# Nanobody recognition of a PD(D/E)XK endonuclease domain

The target was a PD(D/E)XK endonuclease domain-containing protein from Acidobacteriota.

Target sequence: MNELAMKIKHAKRRGEWAELRFMAAAAEQGLAVTKPWGEVEHYDFVVEHRAHFVRVQVKSTGFKDRGGYSCSVRGSQGAYVGDPFDFVVVYVVPEDVWFIIPEEIVRGRRSVALYPHLKKSKYRRYLGAWELLRASV

Starting nanobody: QVQLVESGGGLVQAGGTLKLSCAASGSLSSFFSVAWYRQAPGKQRELVASIFGRDFEIYADSVKGRFTISKDNAENTLYLRMNSLKPEDTAVYYCKARLNGRFYSEYYWGQGTQVTVSS

The two are predicted to dock like this:
């Protein structure tokens, strides 16, 4: 239960908290994380595992509507060039779970609706899909 | 510089089967992901199927149950087996590989192979 996190009202502070939660969760998964200096990149972290690297943007959501959680995502501006990140990772604060979603799945969308308790939802297979961040082909 | 070369496209009647191949000039295991995309006339290039890591497969809803992505790391070749083909599957099919460095990503695309499905 993340009741204390739901009390964080300032958007920047809440974003920074979600990033700290990601670093802890990634460490538990055996992943190394680095954060780019400043706030100029379109991703929050570079995640490394066995010399494979992925760029991750961290989002969080706590607003429940119609049984799900809506989260704003930044879509890619081009299908074939200049991807801003490899994954968006979404922390569903009240449920204390992560969705690990490839950028190409959310490309072009403004938001996603997440249903951690539904077995047949669009993004269900990305719930807790940490293996996407540490595997190579 | 990695080269990707697709083969196996052609003309097939609806309900038919094709197997596409994508030969890579480098090791597949060095990539973050490998994928098949397609582009129909007048449409944007769209994801068909991808492999992340060893065996995490993603399929577009329109091809689930009909198409199978696979790889052979020893032969550095990516495959797409297409069953129950429909006229809507008509497109140029492209192989894509994604290599991530610590500070940037590199994307490699093949030249494409035409698949035409007649009714």
């Amino acid at each position: 239960m993340n009741e204390l996190a739901m009390k964080i009202k300032h958007a920047k502070r809440r974003g920074e908290w979600a990033e700290l939660r990601f670093m802890a969760a990634a460490a538990e998964q055996g992943l190394a994380v680095t954060k780019p200096w400043g706030e100029v990149e379109h991703y929050d972290f570079v995640v490394e595992h066995r010399a494979h690297f992925v760029r991750v943007q961290v989002k969080s959501t706590g607003f429940k509507d119609r049984g799900g959680y809506s989260c704003s995502v930044r879509g890619s501006q081009g299908a074939y060039v200049g991807d801003p990140f490899d994954f968006v990772v979404v922390y569903v604060v009240p449920e204390d779970v992560w969705f690990i979603i490839p950028e190409e799945i959310v490309r072009g969308r403004r938001s996603v609706a997440l249903y951690p308790h539904l077995k047949k939802s669009k993004y269900r297979r990305y719930l807790g899909a940490w293996e996407l961040l540490r595997a190579s082909v | 510089q990695v080269q990707l070369v697709e083969s196996g496209g052609g003309l097939v009647q609806a309900g038919g089967t094709l197997k596409l191949s994508c030969a890579a000039s480098g090791s597949l295991s060095s990539f973050f992901s490998v994928a098949w995309y397609r582009q129909a006339p007048g449409k944007q290039r769209e994801l068909v199927a991808s492999i992340f890591g060893r065996d995490f497969e993603i399929y577009a809803d329109s091809v689930k149950g009909r198409f199978t992505i696979s790889k052979d790391n020893a032969e550095n070749t990516l495959y797409l087996r297409m069953n129950s083909l429909k006229p809507e599957d008509t497109a140029v099919y492209y192989c894509k590989a994604r290599l991530n460095g610590r500070f940037y990503s590199e994307y490699y695309w093949g030249q494409g192979t035409q698949v035409t499905v007649s009714s």

Nothing was measured in a laboratory: all structures and outcomes were computed predictions.

## 1. R98K

The binder's Arg98, in CDR3, formed salt bridges with the target's Asp83 and Asp86. Predicted binding under R98K was improved, and this variant became the baseline. Lysine kept the Asp86 bridge, while binder Phe52 gained contact with target Glu104. A smaller cation may have fitted this acidic patch more comfortably.

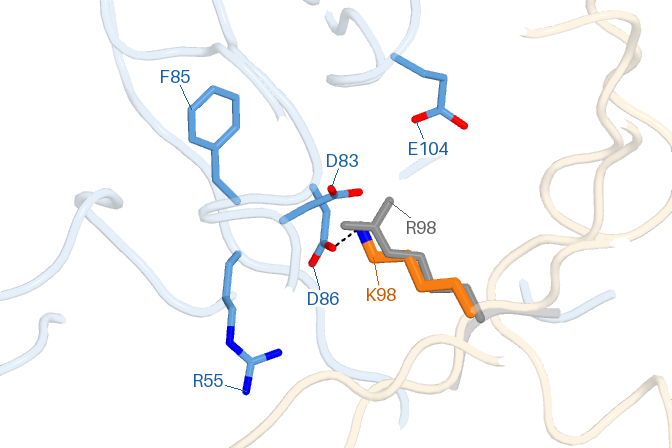
R98K, with the old side chain gray, the new one orange, and target residues, including Asp83 and Asp86, blue. Dashes in these pictures mark polar contacts in a single prediction; the description keeps to bonds found in a majority of the models.

## 2. F31E

In CDR1, Phe31 shared a backbone hydrogen bond with target Val137. For F31E, the computed verdict was unfavorable. Glutamate only grazed target His52, and binder Phe32 and Val34 lost their hydrophobic contacts, suggesting that the charged replacement unsettled the loop. Phe31 was retained.

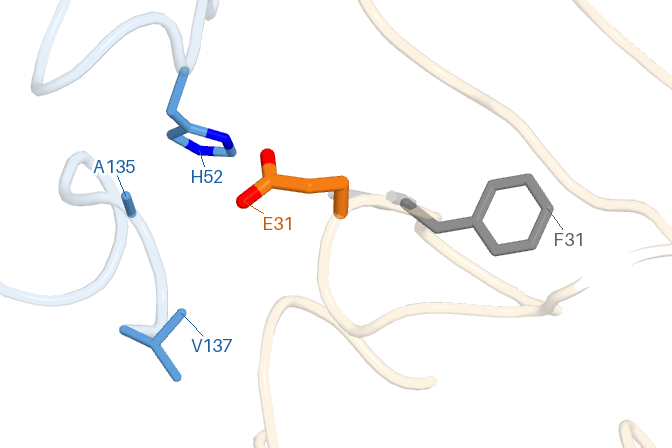
F31E beside target His52, Ala135 and Val137.

## 3. R54H and Y107V

Arg54 in CDR2 made a backbone hydrogen bond with target Ser136, and Tyr107 in CDR3 lay against target Gly82 and Asp83. The R54H/Y107V variant was predicted to outperform the baseline and replaced it. The Ser136 bond and Asp83 contact survived, and binder Asp61 gained a salt bridge with target Lys122. Neither mutation could be credited alone.

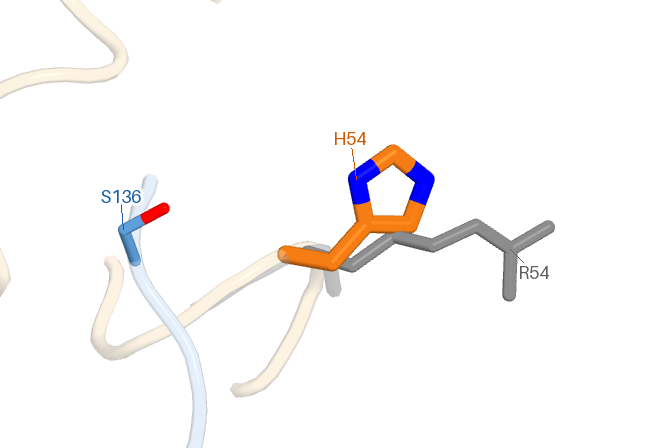
R54H beside target Ser136.

## 4. G53R

Gly53 in CDR2 brushed the target's tail, Ala135 to Val137. With G53R, modelled binding appeared enhanced, and the mutation was kept. Arginine rested on target His52 and binder His54 settled against target Ser136, although CDR1 lost its hold on Val137. The added side chain probably supplied packing that glycine could not.

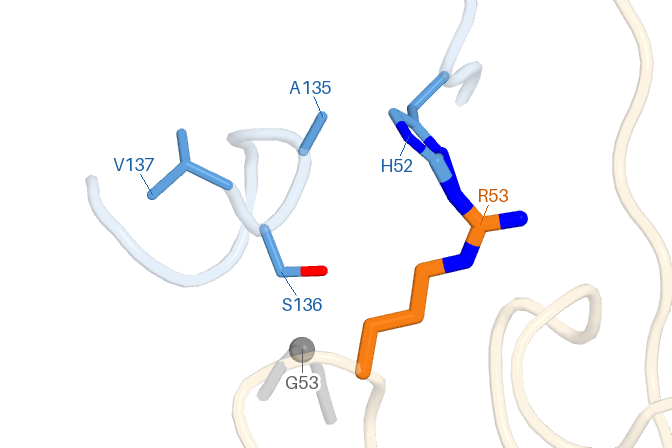
G53R with target His52 and Ala135 to Val137.

## 5. S33T

Ser33 in CDR1 had no consistent partner on the target. According to the prediction, S33T made the binder no better or worse at holding the target. Threonine was equally unengaged, which probably explained the tolerance despite some shifted contacts elsewhere. The baseline stood.

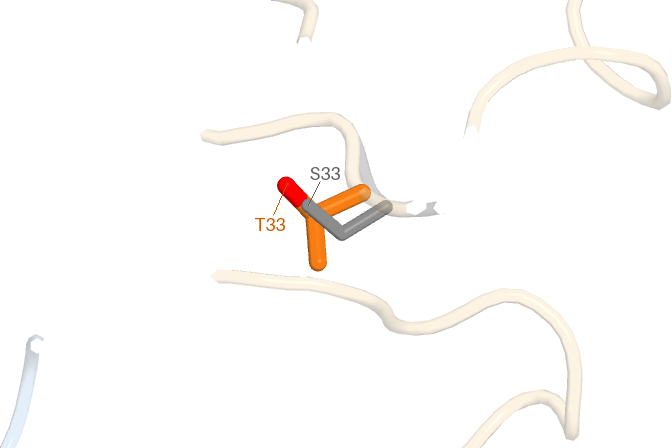
S33T, with no target residue near enough to be drawn.

## 6. R53N and H54S

In CDR2, Arg53 touched target His52, while His54 hydrogen-bonded to the target backbone at Glu131, Arg134 and Ser136. Predicted binding under R53N and H54S was preserved, and neither was adopted. Serine made only glancing contacts, but asparagine kept the His52 contact and bonded to the Ser136 backbone. This, with new packing by binder Phe52 and Ile58, may have offset the loss.

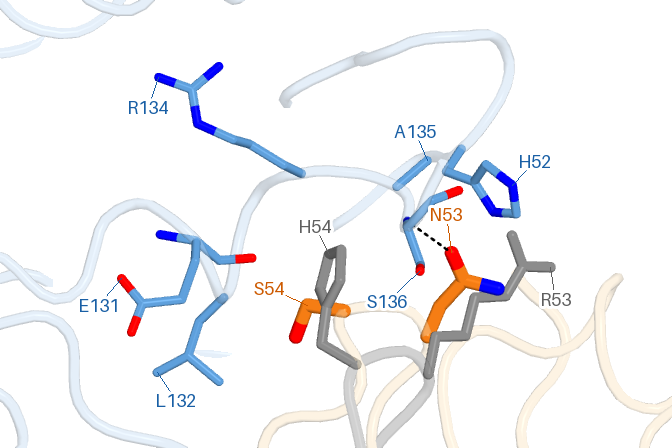
R53N and H54S among target residues including His52, Glu131, Arg134 and Ser136.

## 7. Y104F

Tyr104 in CDR3 hydrogen-bonded through its backbone to target Arg55. For Y104F, the predicted verdict was strongly unfavorable, so tyrosine stayed. Phenylalanine made no lasting contact, binder Lys96 lost its salt bridge with target Asp83, and binder Lys98 came near the like-charged Arg55. Removing the hydroxyl may have acted indirectly, by rearranging the loop.

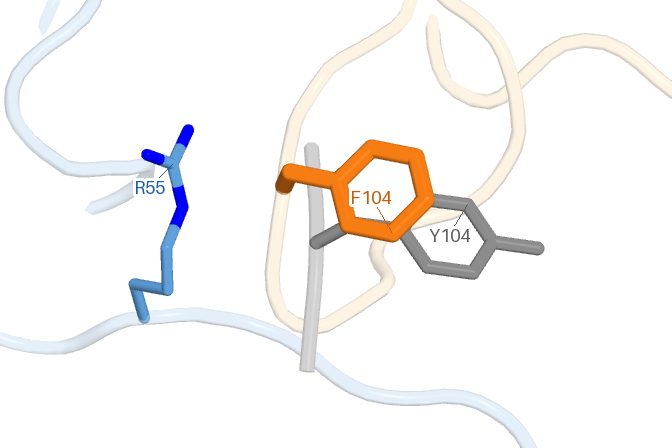
Y104F beside target Arg55.

## 8. Y104N

Y104N replaced the same tyrosine, whose backbone held target Arg55, with a small amide. This variant was predicted to perform on par with the baseline and was set aside. Asparagine only skimmed Arg55, so neither the ring nor that backbone bond seemed essential. The position apparently accepted polar side chains more readily than a purely hydrophobic ring.

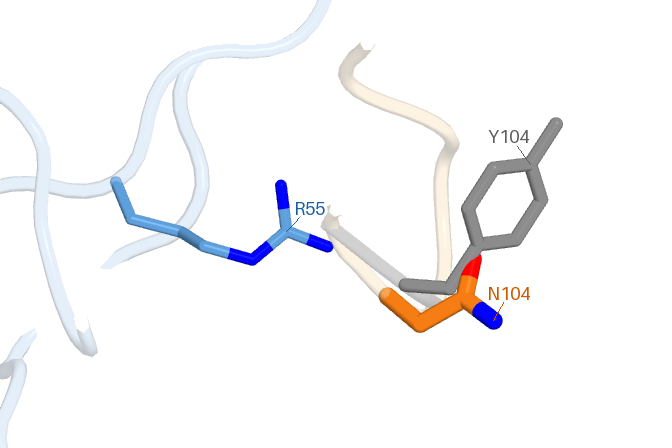
Y104N beside target Arg55.

## 9. S50G and F56W

In CDR2, Ser50 hydrogen-bonded to target Glu104, and Phe56 nestled against target Arg125, Tyr126 and Leu132. With S50G and F56W, modelled binding appeared diminished, and both were dropped. Tryptophan kept those partners and added target Ala129, but glycine lost the Glu104 bond, and binder Tyr37 lost its bonds to target Glu104 and Arg107. The polar losses may have outweighed the extra packing, though neither mutation was tested alone.

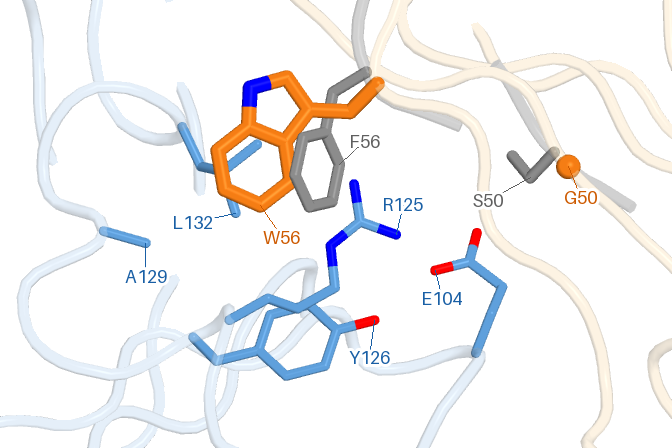
S50G and F56W with target Glu104, Arg125, Tyr126, Ala129 and Leu132.

## 10. R53S and S105G

Binder Arg53 leaned on target His52, and Ser105 in CDR3 lightly touched target Arg55. According to the prediction, R53S with S105G made the binder far worse at holding the target, so the baseline remained. Binder Ser53 traded His52 packing for a backbone bond to target Ser136. In CDR3, Lys96, Asn100 and Gly101 lost bonds to target Asp83, Asp86 and Arg55 respectively, and Lys98 approached Arg55. Lost bulk, a looser loop or both could have been responsible.

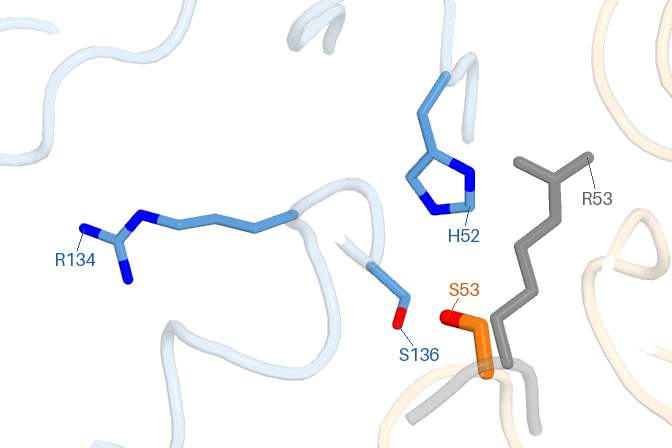
R53S with target His52, Arg134 and Ser136.

## 11. F103V

Phe103 in CDR3 scarcely reached target Arg55. Predicted binding under F103V was severely impaired, and phenylalanine was retained. Valine found no stable partner, binder Lys96 again parted from target Asp83, and binder Lys98 neared Arg55. CDR2 also lost contacts with target Phe87 and Pro102. The ring's own slight contact could not explain so large an effect; it may have supported the loop's shape.

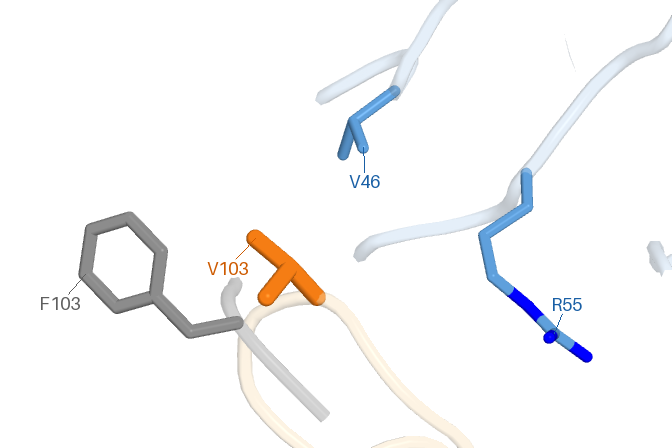
F103V with target Val46 and Arg55.

## 12. R53L

R53L removed the charge from binder Arg53, which lay against target His52. This variant was expected to perform about as well as the baseline, and arginine stayed. Leucine maintained the His52 contact, suggesting that packing mattered more than charge here.

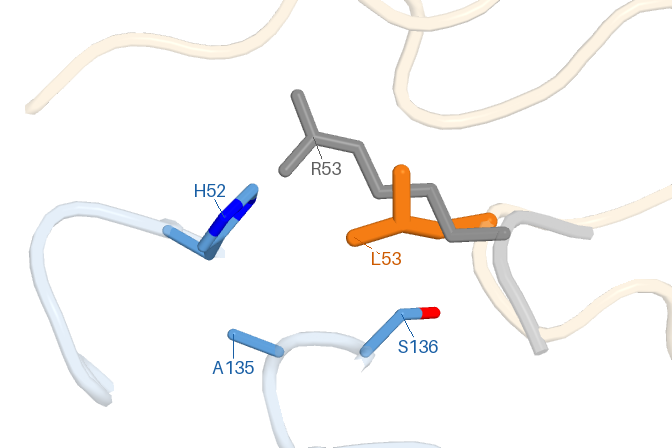
R53L with target His52, Ala135 and Ser136.

## 13. G101W

The backbone of Gly101 in CDR3 hydrogen-bonded to target Arg55. With G101W, computed binding appeared unaffected, and the mutation was not kept. Tryptophan preserved the bond, probably because a main-chain interaction asked little of the side chain.

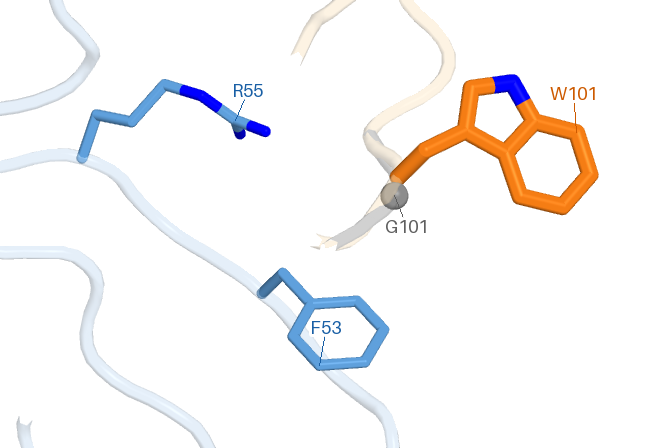
G101W with target Phe53 and Arg55.

## 14. F52I and Y104G

Phe52 in CDR2 sat against target Phe87 and Pro102, while binder Tyr104 made its backbone bond to target Arg55. According to the prediction, F52I with Y104G made the binder better at holding the target, and both entered the baseline. Isoleucine kept both hydrophobic partners, whereas glycine hardly met Arg55. Binder Arg53 left target His52 to bond with the target backbone at Leu133, and binder Tyr37 packed against target Arg107. The interface may have settled into a better fit, but the mutations' contributions could not be separated.

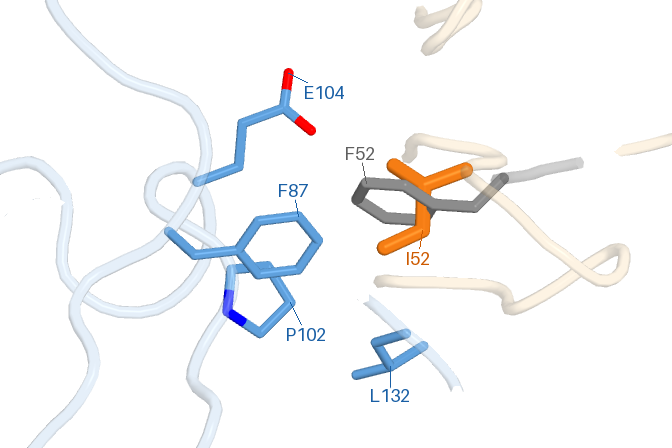
F52I with target Phe87, Pro102, Glu104 and Leu132.

## 15. R53M and N100F

Binder Arg53 now hydrogen-bonded to the target backbone at Leu133 and Arg134, and Asn100 in CDR3 bonded to target Asp86 and the backbone of target Phe53. For R53M with N100F, the computed verdict was strongly unfavorable, and both were discarded. The variant could not be placed reliably on the target, leaving its contacts unknown. Neither new side chain could donate the former hydrogen bonds, a plausible but unproven cause.

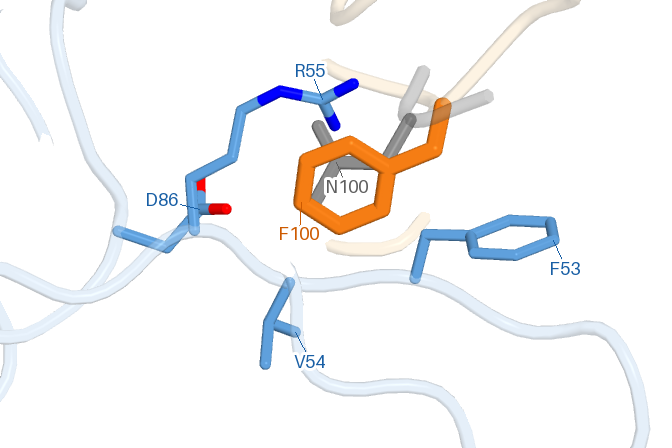
N100F laid onto the earlier design's pose, with target Phe53, Val54, Arg55 and Asp86.

## What this target wants from a binder

The best design was variant 14, carrying F52I, G53R, R54H, R98K, Y104G and Y107V. It was predicted to bind far better than the starting nanobody, with a confidently modelled interface.

Final nanobody: QVQLVESGGGLVQAGGTLKLSCAASGSLSSFFSVAWYRQAPGKQRELVASIIRHDFEIYADSVKGRFTISKDNAENTLYLRMNSLKPEDTAVYYCKAKLNGRFGSEVYWGQGTQVTVSS

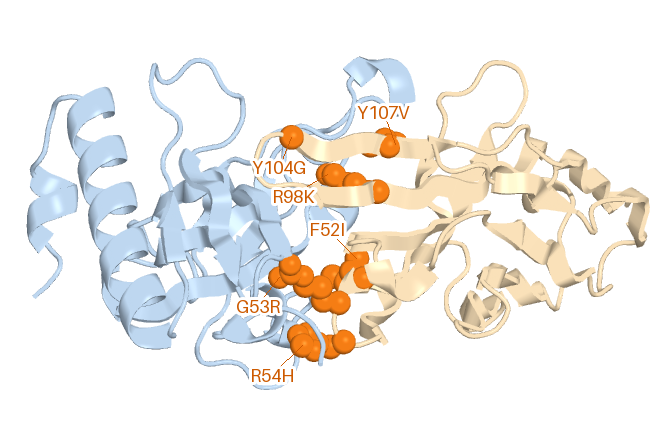
The final complex, with the target pale blue, the binder pale orange and side chains that differ from the start as orange spheres.

The predictions favored hydrophobic side chains at binder positions 32, 52, 56 and 58, covering target Val54, Phe87, Pro102, Ile105, Tyr126 and Leu132. Beside these, binder Arg53 and His54 hydrogen-bonded to the target's C-terminal backbone, although uncharged leucine had served equally well at position 53 in an earlier baseline. The hydroxyl-bearing binder residues Tyr37 and Ser50 engaged target Glu104, and binder Asp61 paired with target Arg109 and Lys122.

In CDR3, the favored design set Lys96 and Lys98 against the target's acidic Asp83 and Asp86 patch, with polar Asn100 bonding to Asp86 and aromatic Phe103 retained.

The predictions disfavored glutamate at binder position 31, valine at 103 and phenylalanine at 104, along with the pairs S50G/F56W, R53S/S105G and R53M/N100F. The large losses with interpretable structures shared one arrangement to avoid: binder Lys96 separated from target Asp83 while binder Lys98 approached target Arg55. CDR3 residues with little direct contact therefore seemed to matter, probably by keeping the loop's charges aligned.